The target was an anti-sigma factor antagonist from a Gammaproteobacteria bacterium, possibly a single domain of the full protein. Its binding site was a largely helical surface where nonpolar side chains lay beside basic and small polar residues.

Target sequence: MTVWRTRNEPDRHRARRSNARHATPAVLGLTCRQEAPMEIATERDGGTLLLTVSGRIDGLNAHEFQDSATGAIEDADGHVILDFENVSYISSAGLRAVLLIAKTVRERHAQFAVCSLTKLVDEVFRISGFDNIVPIHETRAAAVAAAQR

Starting 72-residue minibinder: SSVRERFLELYEFLSPEARKFMLEFVKKNGKLTPSNIIEAFLQLEYLGYDISPKAIKIIDKFKKEFLEKENQ

Predicted starting complex, target first:
Amino acid sequence: MTVWRTRNEPDRHRARRSNARHATPAVLGLTCRQEAPMEIATERDGGTLLLTVSGRIDGLNAHEFQDSATGAIEDADGHVILDFENVSYISSAGLRAVLLIAKTVRERHAQFAVCSLTKLVDEVFRISGFDNIVPIHETRAAAVAAAQR
Amino acid sequence: SSVRERFLELYEFLSPEARKFMLEFVKKNGKLTPSNIIEAFLQLEYLGYDISPKAIKIIDKFKKEFLEKENQ
Repeated sequence: MTVWRTRNEPDRHRARRSNARHATPAVLGLTCRQEAPMEIATERDGGTLLLTVSGRIDGLNAHEFQDSATGAIEDADGHVILDFENVSYISSAGLRAVLLIAKTVRERHAQFAVCSLTKLVDEVFRISGFDNIVPIHETRAAAVAAAQR
Repeated sequence: SSVRERFLELYEFLSPEARKFMLEFVKKNGKLTPSNIIEAFLQLEYLGYDISPKAIKIIDKFKKEFLEKENQ
């Protein structure tokens, strides 16, 4: 049943106002288009690798996420932090990807942490028990401070 | 199926050392719950135990059913 698709067809003018407007992000989600790409930004300071992840992590991109994050790790990185401030959703496949990244970091004898979980993502981590496996910090600043001790 | 049935199904595909870990984990945590099973398998994978592809598939389906139901 896809009646709303015709309401939001690309050339329909309920989107007119301007065609490609910001005004329809929820509608884009209903049409099953990927809303925002998953992205990872890399920063490094003093032996700490900070990976800022954005978007949604699901079964379609979990392997790409894992490969990108582990590929960013260098021998000099003693601490690896995943910053999830801009992650709006994580599936069970995404959670497994985070776990496997953490395992890779441990095998390289480095330390791993996650920070800045949104409420929804935090609930997934907590009910799965992930918070008993790796450190989770409220903020990026707290995670970085812990890494510098 | 029930939490106990899912645990026994997964347990069958574990190595002897992973089975020992699982029994000790369940004993330490008391009740056999979906969350405890999920955490136990996260710990097994994190610690590097060999887990068969079949067991991984079964636990991934269980995690999807439980975690996504609870977050709806």

All structures and outcomes were computed rather than measured, so every effect on binding is a prediction. Below, residues numbered up to 72 belong to the binder and higher numbers to the target. The starting binder met the site mainly through helix 3, from Ser35 to Tyr46, while Leu67 of helix 4 rested on the target's Ile127. Each design was compared with its parent, the best design up to that point.

## Design 1: Gln43Met

Gln43, on helix 3, packed against the target's Ile133. The takeaway for Gln43Met was that predicted binding deteriorated, and the starting binder remained the parent. The variant could not be placed reliably on the target. Although methionine is a natural partner for isoleucine, the polar amide may have better suited a position that was partly exposed.

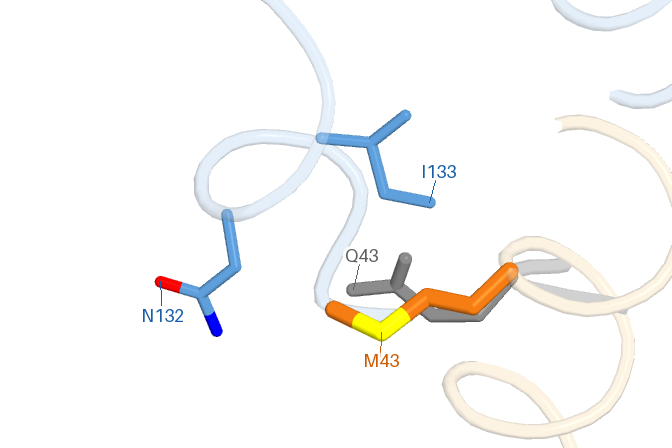
Gln43Met overlaid on the parent's pose near Asn132 and Ile133, with the old side chain gray, the new one orange and target residues blue. Only one of the repeated predictions is pictured each time, with dashes for its possible hydrogen bonds; the discussion ignores those that don't recur across predictions.

## Design 2: Glu39Ser + Ile56Gln

Glu39 lay against the target's Gly129 and Asn132 and hydrogen-bonded to the latter, while Ile56 of helix 4 only grazed Arg96. The pair was judged a loss for predicted binding and was dropped. No dependable pose emerged. Serine was probably too short to reach Asn132, but either mutation could have been responsible.

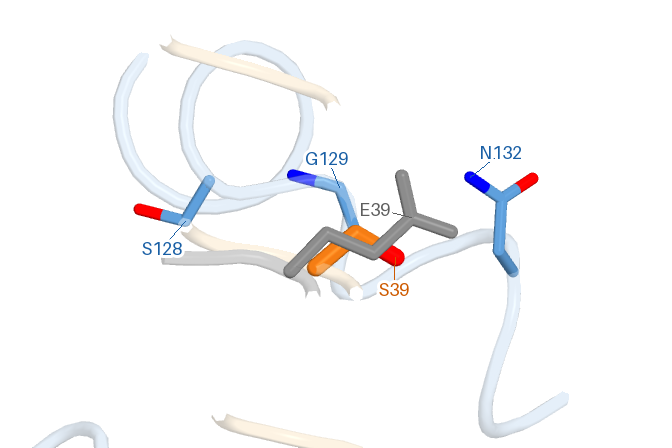
Glu39Ser beside the target's Ser128, Gly129 and Asn132.

## Design 3: Leu42Lys + Gln43Arg

Leu42 sat among the target's Leu99, Ser128, Phe130 and Ile133, with Gln43 also touching Ile133. With these mutations, the binder ended up binding worse in the model, and neither was kept. Its placement was uncertain. Burying a lysine among mostly nonpolar residues is costly and offered a likely explanation, though the arginine may have contributed.

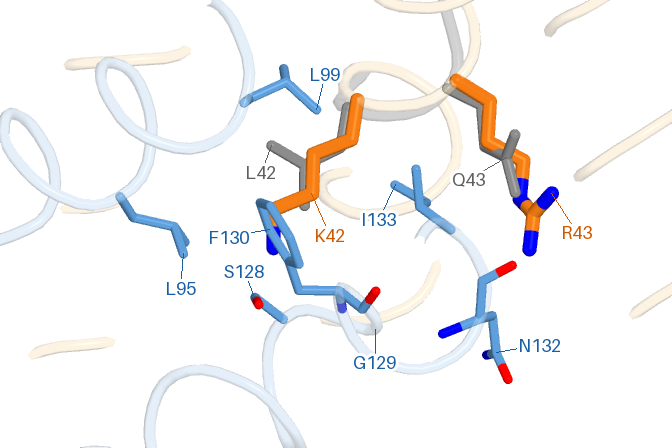
Leu42Lys + Gln43Arg overlaid on the parent's pose near Leu99, Phe130 and Ile133.

## Design 4: Tyr46Ala + Leu47Ala

Tyr46 spread across the target's Leu99, Ala102, Lys103, Arg106 and Ile133, and its backbone hydrogen-bonded to Arg106, which Leu47 merely brushed. With both alanines in place, the binder was expected to bind worse, so the parent stood. The model found no convincing arrangement, plausibly because methyl groups could not cover the surface that the larger side chains had.

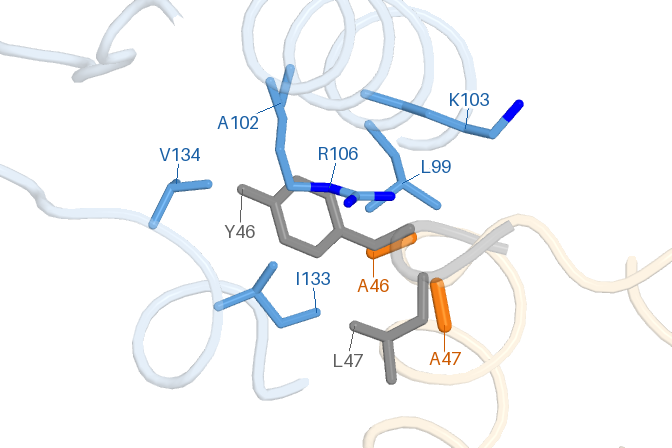
Tyr46Ala + Leu47Ala overlaid on the parent's pose near Leu99, Lys103, Arg106 and Ile133.

## Design 5: Tyr46Phe

This mutation removed only the hydroxyl from the ring that covered the target's Leu99, Lys103 and their neighbors. The result was a deterioration in predicted binding, and tyrosine was retained. The complex was poorly defined. The parent's hydrogen bond to Arg106 came from the backbone, so its contacts did not explain why the hydroxyl mattered.

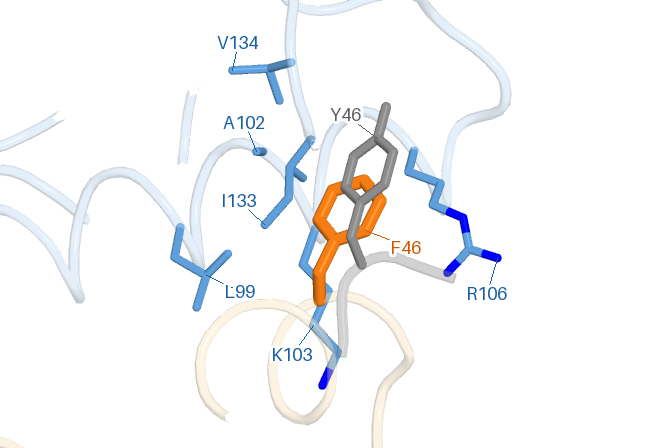
Tyr46Phe with the target's Leu99, Ala102, Lys103, Arg106, Ile133 and Val134.

## Design 6: Asp60Ala + Lys64Glu

On helix 4, Asp60 lightly touched the target's Ser92 and Arg96, and Lys64 just reached Ser92. The combination amounted to a predicted loss and was set aside. No reliable pose was obtained. Removing an acid near Arg96 may have cost some attraction, or the altered charges may have unsettled the helix.

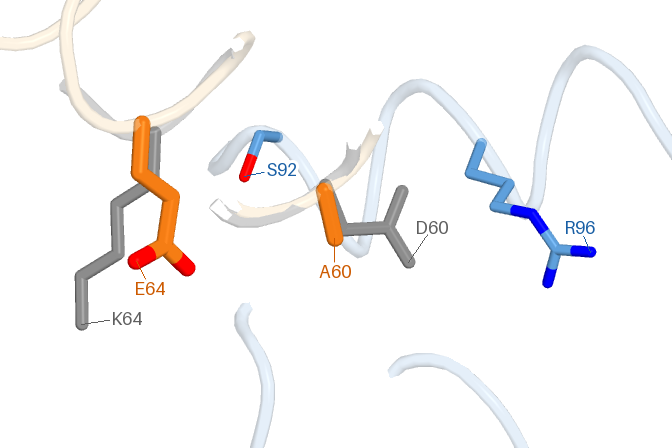
Asp60Ala + Lys64Glu overlaid on the parent's pose near Ser92 and Arg96.

## Design 7: Leu42His + Tyr46Val

Leu42 and Tyr46, a helical turn apart, both contacted the target's Leu99 and Ile133. This binder ended up with weaker predicted binding and was discarded. It found no well-supported position on the target. Histidine brought polarity to a nonpolar patch and valine lacked tyrosine's reach, so either could have harmed the fit.

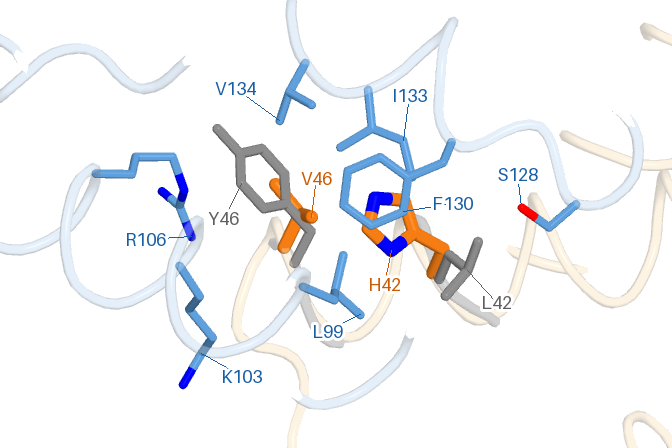
Leu42His + Tyr46Val overlaid on the parent's pose near Leu99, Arg106, Phe130 and Ile133.

## Design 8: Gln43Asp + Glu45Asp

Gln43 touched the target's Ile133, while Glu45 packed against Arg96 and Leu99 and formed a salt bridge with Arg96. With both aspartates present, the binder was predicted to bind less well, and the parent was unchanged. The pose was unresolved. Aspartate is shorter than either original residue and less favorable in helices, which may have compromised both reach and shape.

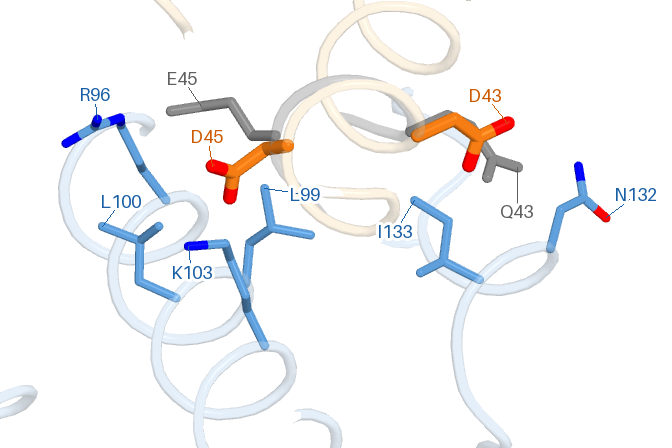
Gln43Asp + Glu45Asp overlaid on the parent's pose near Arg96, Leu99 and Ile133.

## Design 9: Glu45Lys

This mutation reversed the charge of the residue paired with the target's Arg96. The upshot was poorer predicted binding, so Glu45 stayed. The variant had no trustworthy pose. Lysine could not form the salt bridge and would be expected to repel the arginine.

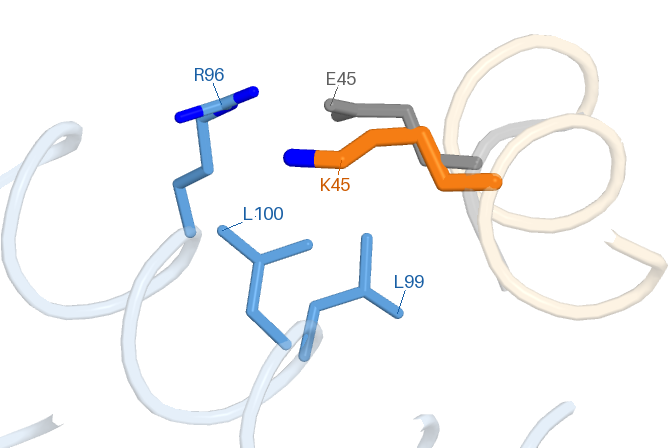
Glu45Lys overlaid on the parent's pose near Arg96, Leu99 and Leu100.

## Design 10: Ile56Asn

Ile56 made only glancing contact with the target's Arg96. Ile56Asn registered as a loss for modeled binding and was not adopted. Its position on the target was uncertain, which so faint a contact did not explain. Since both polar replacements appeared in weaker designs, isoleucine may have supported the binder's own fold.

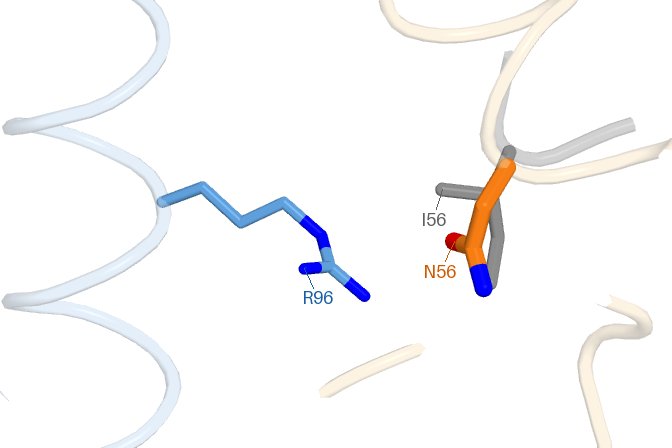
Ile56Asn overlaid on the parent's pose near Arg96.

## Design 11: Leu42Met

Leu42 occupied the patch formed by the target's Leu99, Ser128, Phe130 and Ile133. With Leu42Met, the binder ended up binding far better in the model, and it became the parent.

Met42 kept those contacts and also reached Leu95. Elsewhere, Glu68 gained a hydrogen bond to Ser92, and Glu45 exchanged its packing on Arg96 for packing on Leu100. Tyr46 lost its backbone bond to Arg106, and Lys63 came close to the like-charged Arg96. The flexible, unbranched methionine probably fitted the patch better than leucine while preserving the nonpolar character that lysine and histidine had lacked.

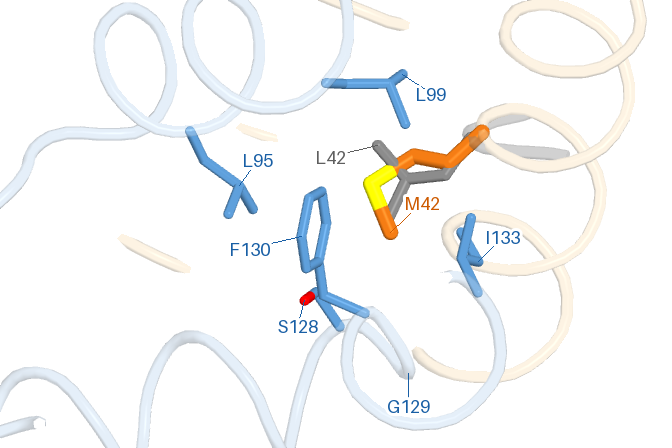
Leu42Met among the target's Leu95, Leu99, Ser128, Gly129, Phe130 and Ile133.

## Design 12: Asn71Leu

Asn71, near the end of helix 4, had no persistent target contact. With leucine there, the binder was expected to bind about the same, and the mutation was not carried forward. Leu71 packed against the target's Glu123 and Ile127, Glu70 also reached Ile127, and Lys63 moved away from Arg96. However, Leu67 lost contact with Ser128 and Glu68 with Ser91, so gains and losses may have canceled.

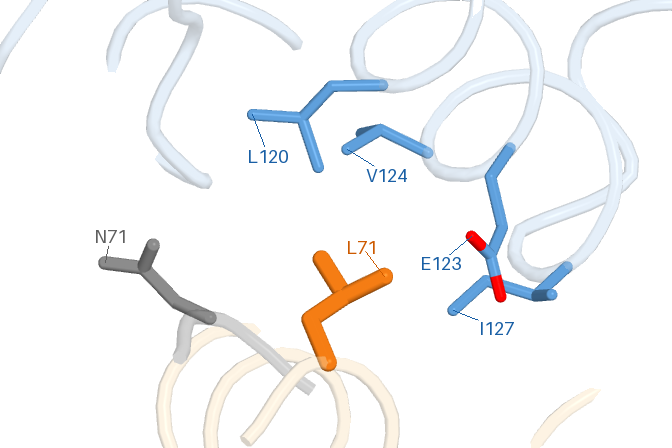
Asn71Leu near Leu120, Glu123, Val124 and Ile127, with the parent overlaid on the new pose.

## Design 13: Phe13Tyr

Phe13 lay in helix 1 and made no lasting contact with the target. The takeaway was that predicted binding held steady, and the Leu42Met parent was kept. Tyr13 likewise stayed clear of the target, so its added hydroxyl apparently had little bearing on the interface.

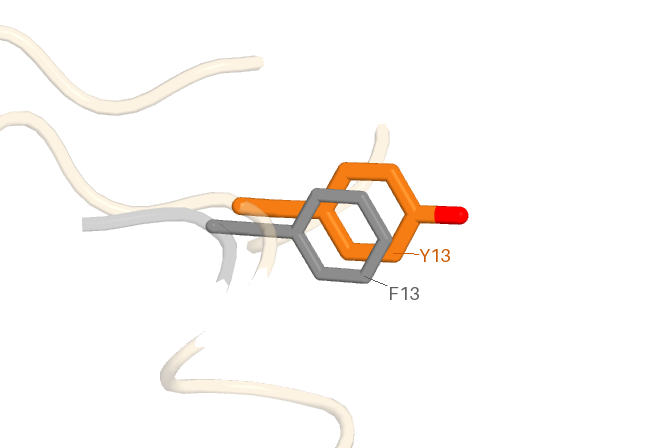
Phe13Tyr, with no target residue close enough to be drawn.

## Design 14: Gln43Ser + Glu68Ala

Gln43 rested on the target's Ile133, while Glu68 packed against Ser91 and hydrogen-bonded to both the backbone and side chain of Ser92. The pair proved a large loss for predicted binding and was rejected. No credible pose remained. Alanine could not make those hydrogen bonds and serine offered less packing surface, but the two effects were not separated.

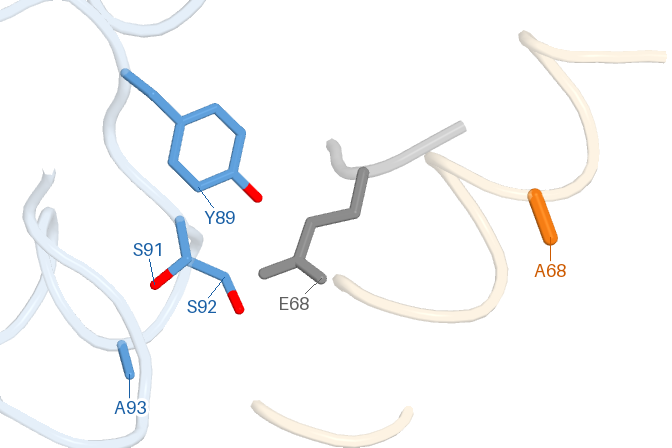
Glu68Ala overlaid on the parent's pose near Tyr89, Ser91, Ser92 and Ala93.

## Design 15: Glu39Tyr + Gln43Ser

Glu39 contacted the target's Gly129 and hydrogen-bonded to Asn132, next to where Gln43 met Ile133. This binder ended up with far weaker predicted binding and went no further. It could not be positioned with confidence. Tyrosine may have been too bulky beside the Gly129 loop, although Gln43Ser was common to this and the previous design and could have accounted for both losses.

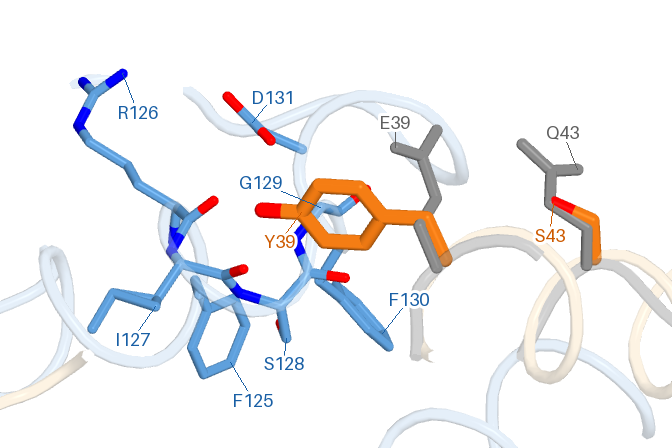
Glu39Tyr + Gln43Ser overlaid on the parent's pose near the target segment from Phe125 to Asp131.

## Design 16: Ile59Phe + Lys63Leu

On helix 4, Ile59 had no stable target contact, and Lys63 held its positive charge near the target's Arg96. With both mutations in place, the binder was predicted to bind better, and it became the new parent.

Leu63 packed against Ser92 and Leu95, whereas Phe59 remained off the interface. Asp60 gained packing and a salt bridge with Arg96, and Leu67 reached Ser92. Contacts lapsed between Met42 and Leu95, Leu67 and Ser128, and Glu68 and Ser91. Replacing a repulsive charge with nonpolar packing was a plausible cause, but Phe59 may have helped from within the binder, and neither mutation was tested alone.

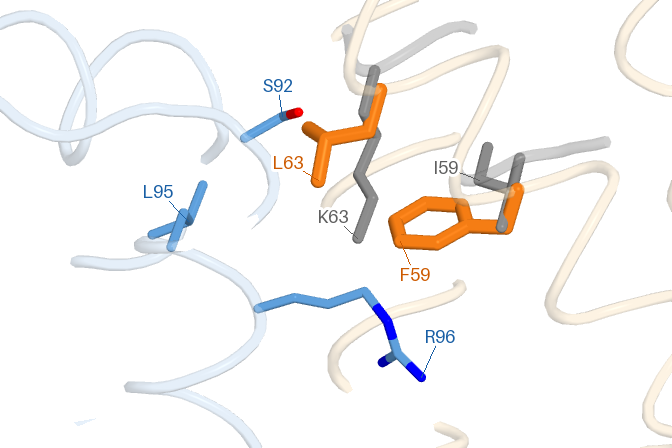
Ile59Phe + Lys63Leu with the target's Ser92, Leu95 and Arg96.

## Design 17: Gln43Leu + Leu47Asp

Gln43 packed against the target's Ile133, and in this parent the backbone of Leu47 hydrogen-bonded to Arg106. The net result was a decline in predicted binding, and both mutations were dropped. Leu43 still touched Ile133 and Asp47 formed a salt bridge with Arg106, but the backbone bond disappeared, as did Asp60's packing on Arg96. A probably exposed salt bridge may have been poor compensation, and leucine may have shared methionine's drawback at position 43.

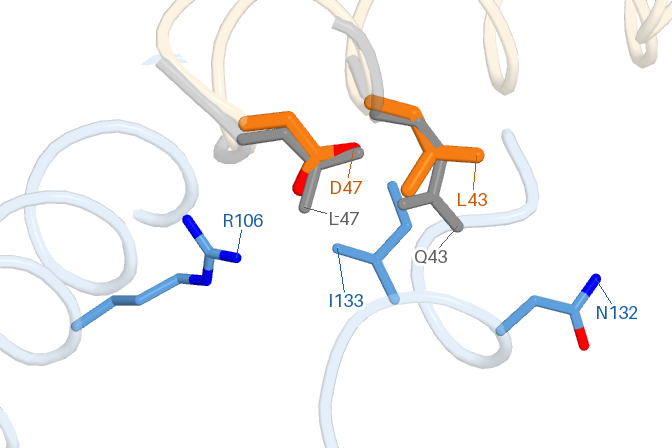
Gln43Leu + Leu47Asp beside the target's Arg106, Asn132 and Ile133.

## Design 18: Lys64Arg + Phe66Leu

Lys64 skimmed the target's Ser92, and Phe66 packed against Ile127. Together the mutations counted as a loss for computed binding, leaving the parent in place. Both new residues kept the same partners, while Asp60 lost its packing on Arg96. The smaller leucine may have covered Ile127 less well, but the contacts gave no clear explanation.

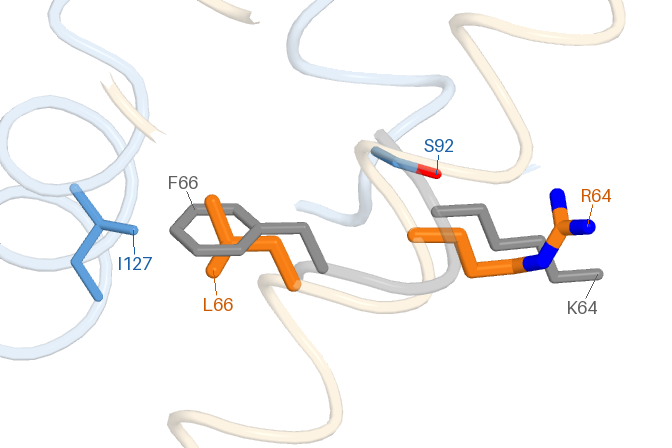
Lys64Arg + Phe66Leu with the target's Ser92 and Ile127.

## Design 19: Glu39Gln

Glu39 packed against the target's Gly129 and Asn132 and hydrogen-bonded to Asn132. With its neutral counterpart, the binder ended up binding worse in the model, so glutamate was retained. Gln39 kept the hydrogen bond and the Gly129 contact but no longer packed against Asn132. Met42 shifted from Ser128 toward Leu95, and Leu63 lost Leu95. The carboxylate may have anchored helix 3 more precisely, consistent with the weaker serine and tyrosine designs.

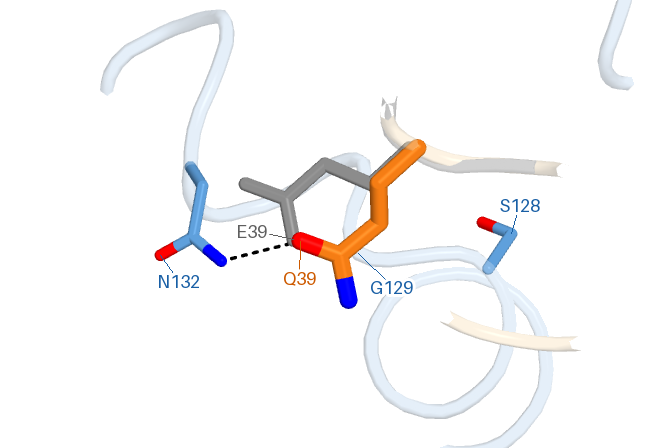
Glu39Gln beside the target's Ser128, Gly129 and Asn132.

## Final design and target preferences

The best binder was Design 16, carrying Leu42Met + Ile59Phe + Lys63Leu. It was predicted to bind far better than the starting design, with a confidently modeled interface.

Final sequence: SSVRERFLELYEFLSPEARKFMLEFVKKNGKLTPSNIIEAFMQLEYLGYDISPKAIKIFDKFLKEFLEKENQ

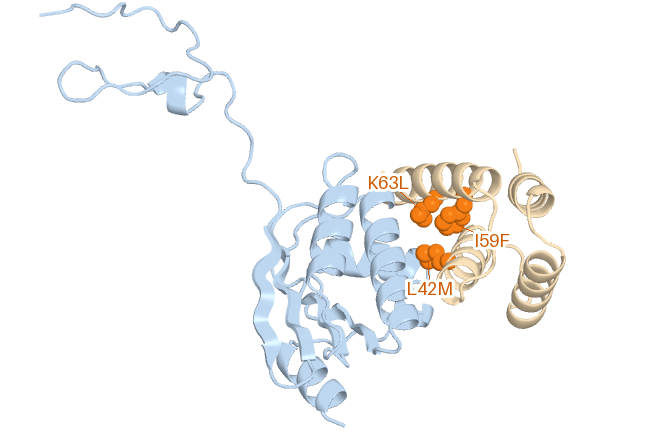
The final complex, with the target pale blue, the binder pale orange and the side chains that differ from the start as orange spheres.

The predictions favored a nonpolar center on helix 3, with flexible methionine at binder position 42 against the target's Leu99, Phe130 and Ile133, and tyrosine at 46 reaching toward Lys103 and Arg106. Around it, they favored Glu39 at Asn132, Gln43 at Ile133, and the acids Glu45 and Asp60 paired with Arg96. Ser35 and Ile38, which were never varied, met Ile127 and Ser128.

On helix 4, the favored design placed leucine at 63 against Ser92 and Leu95, accompanied by Phe59, while Phe66, Leu67 and Glu70 covered Ile127. Extra nonpolar contact from position 71 brought no predicted benefit.

The predictions argued against positive charge facing Arg96, polar residues at 42 or 56, and shortened side chains at 45 or 46, although some of this evidence came from paired mutations. Even the conservative Glu39Gln and Tyr46Phe were disfavored, as was every design that replaced Gln43.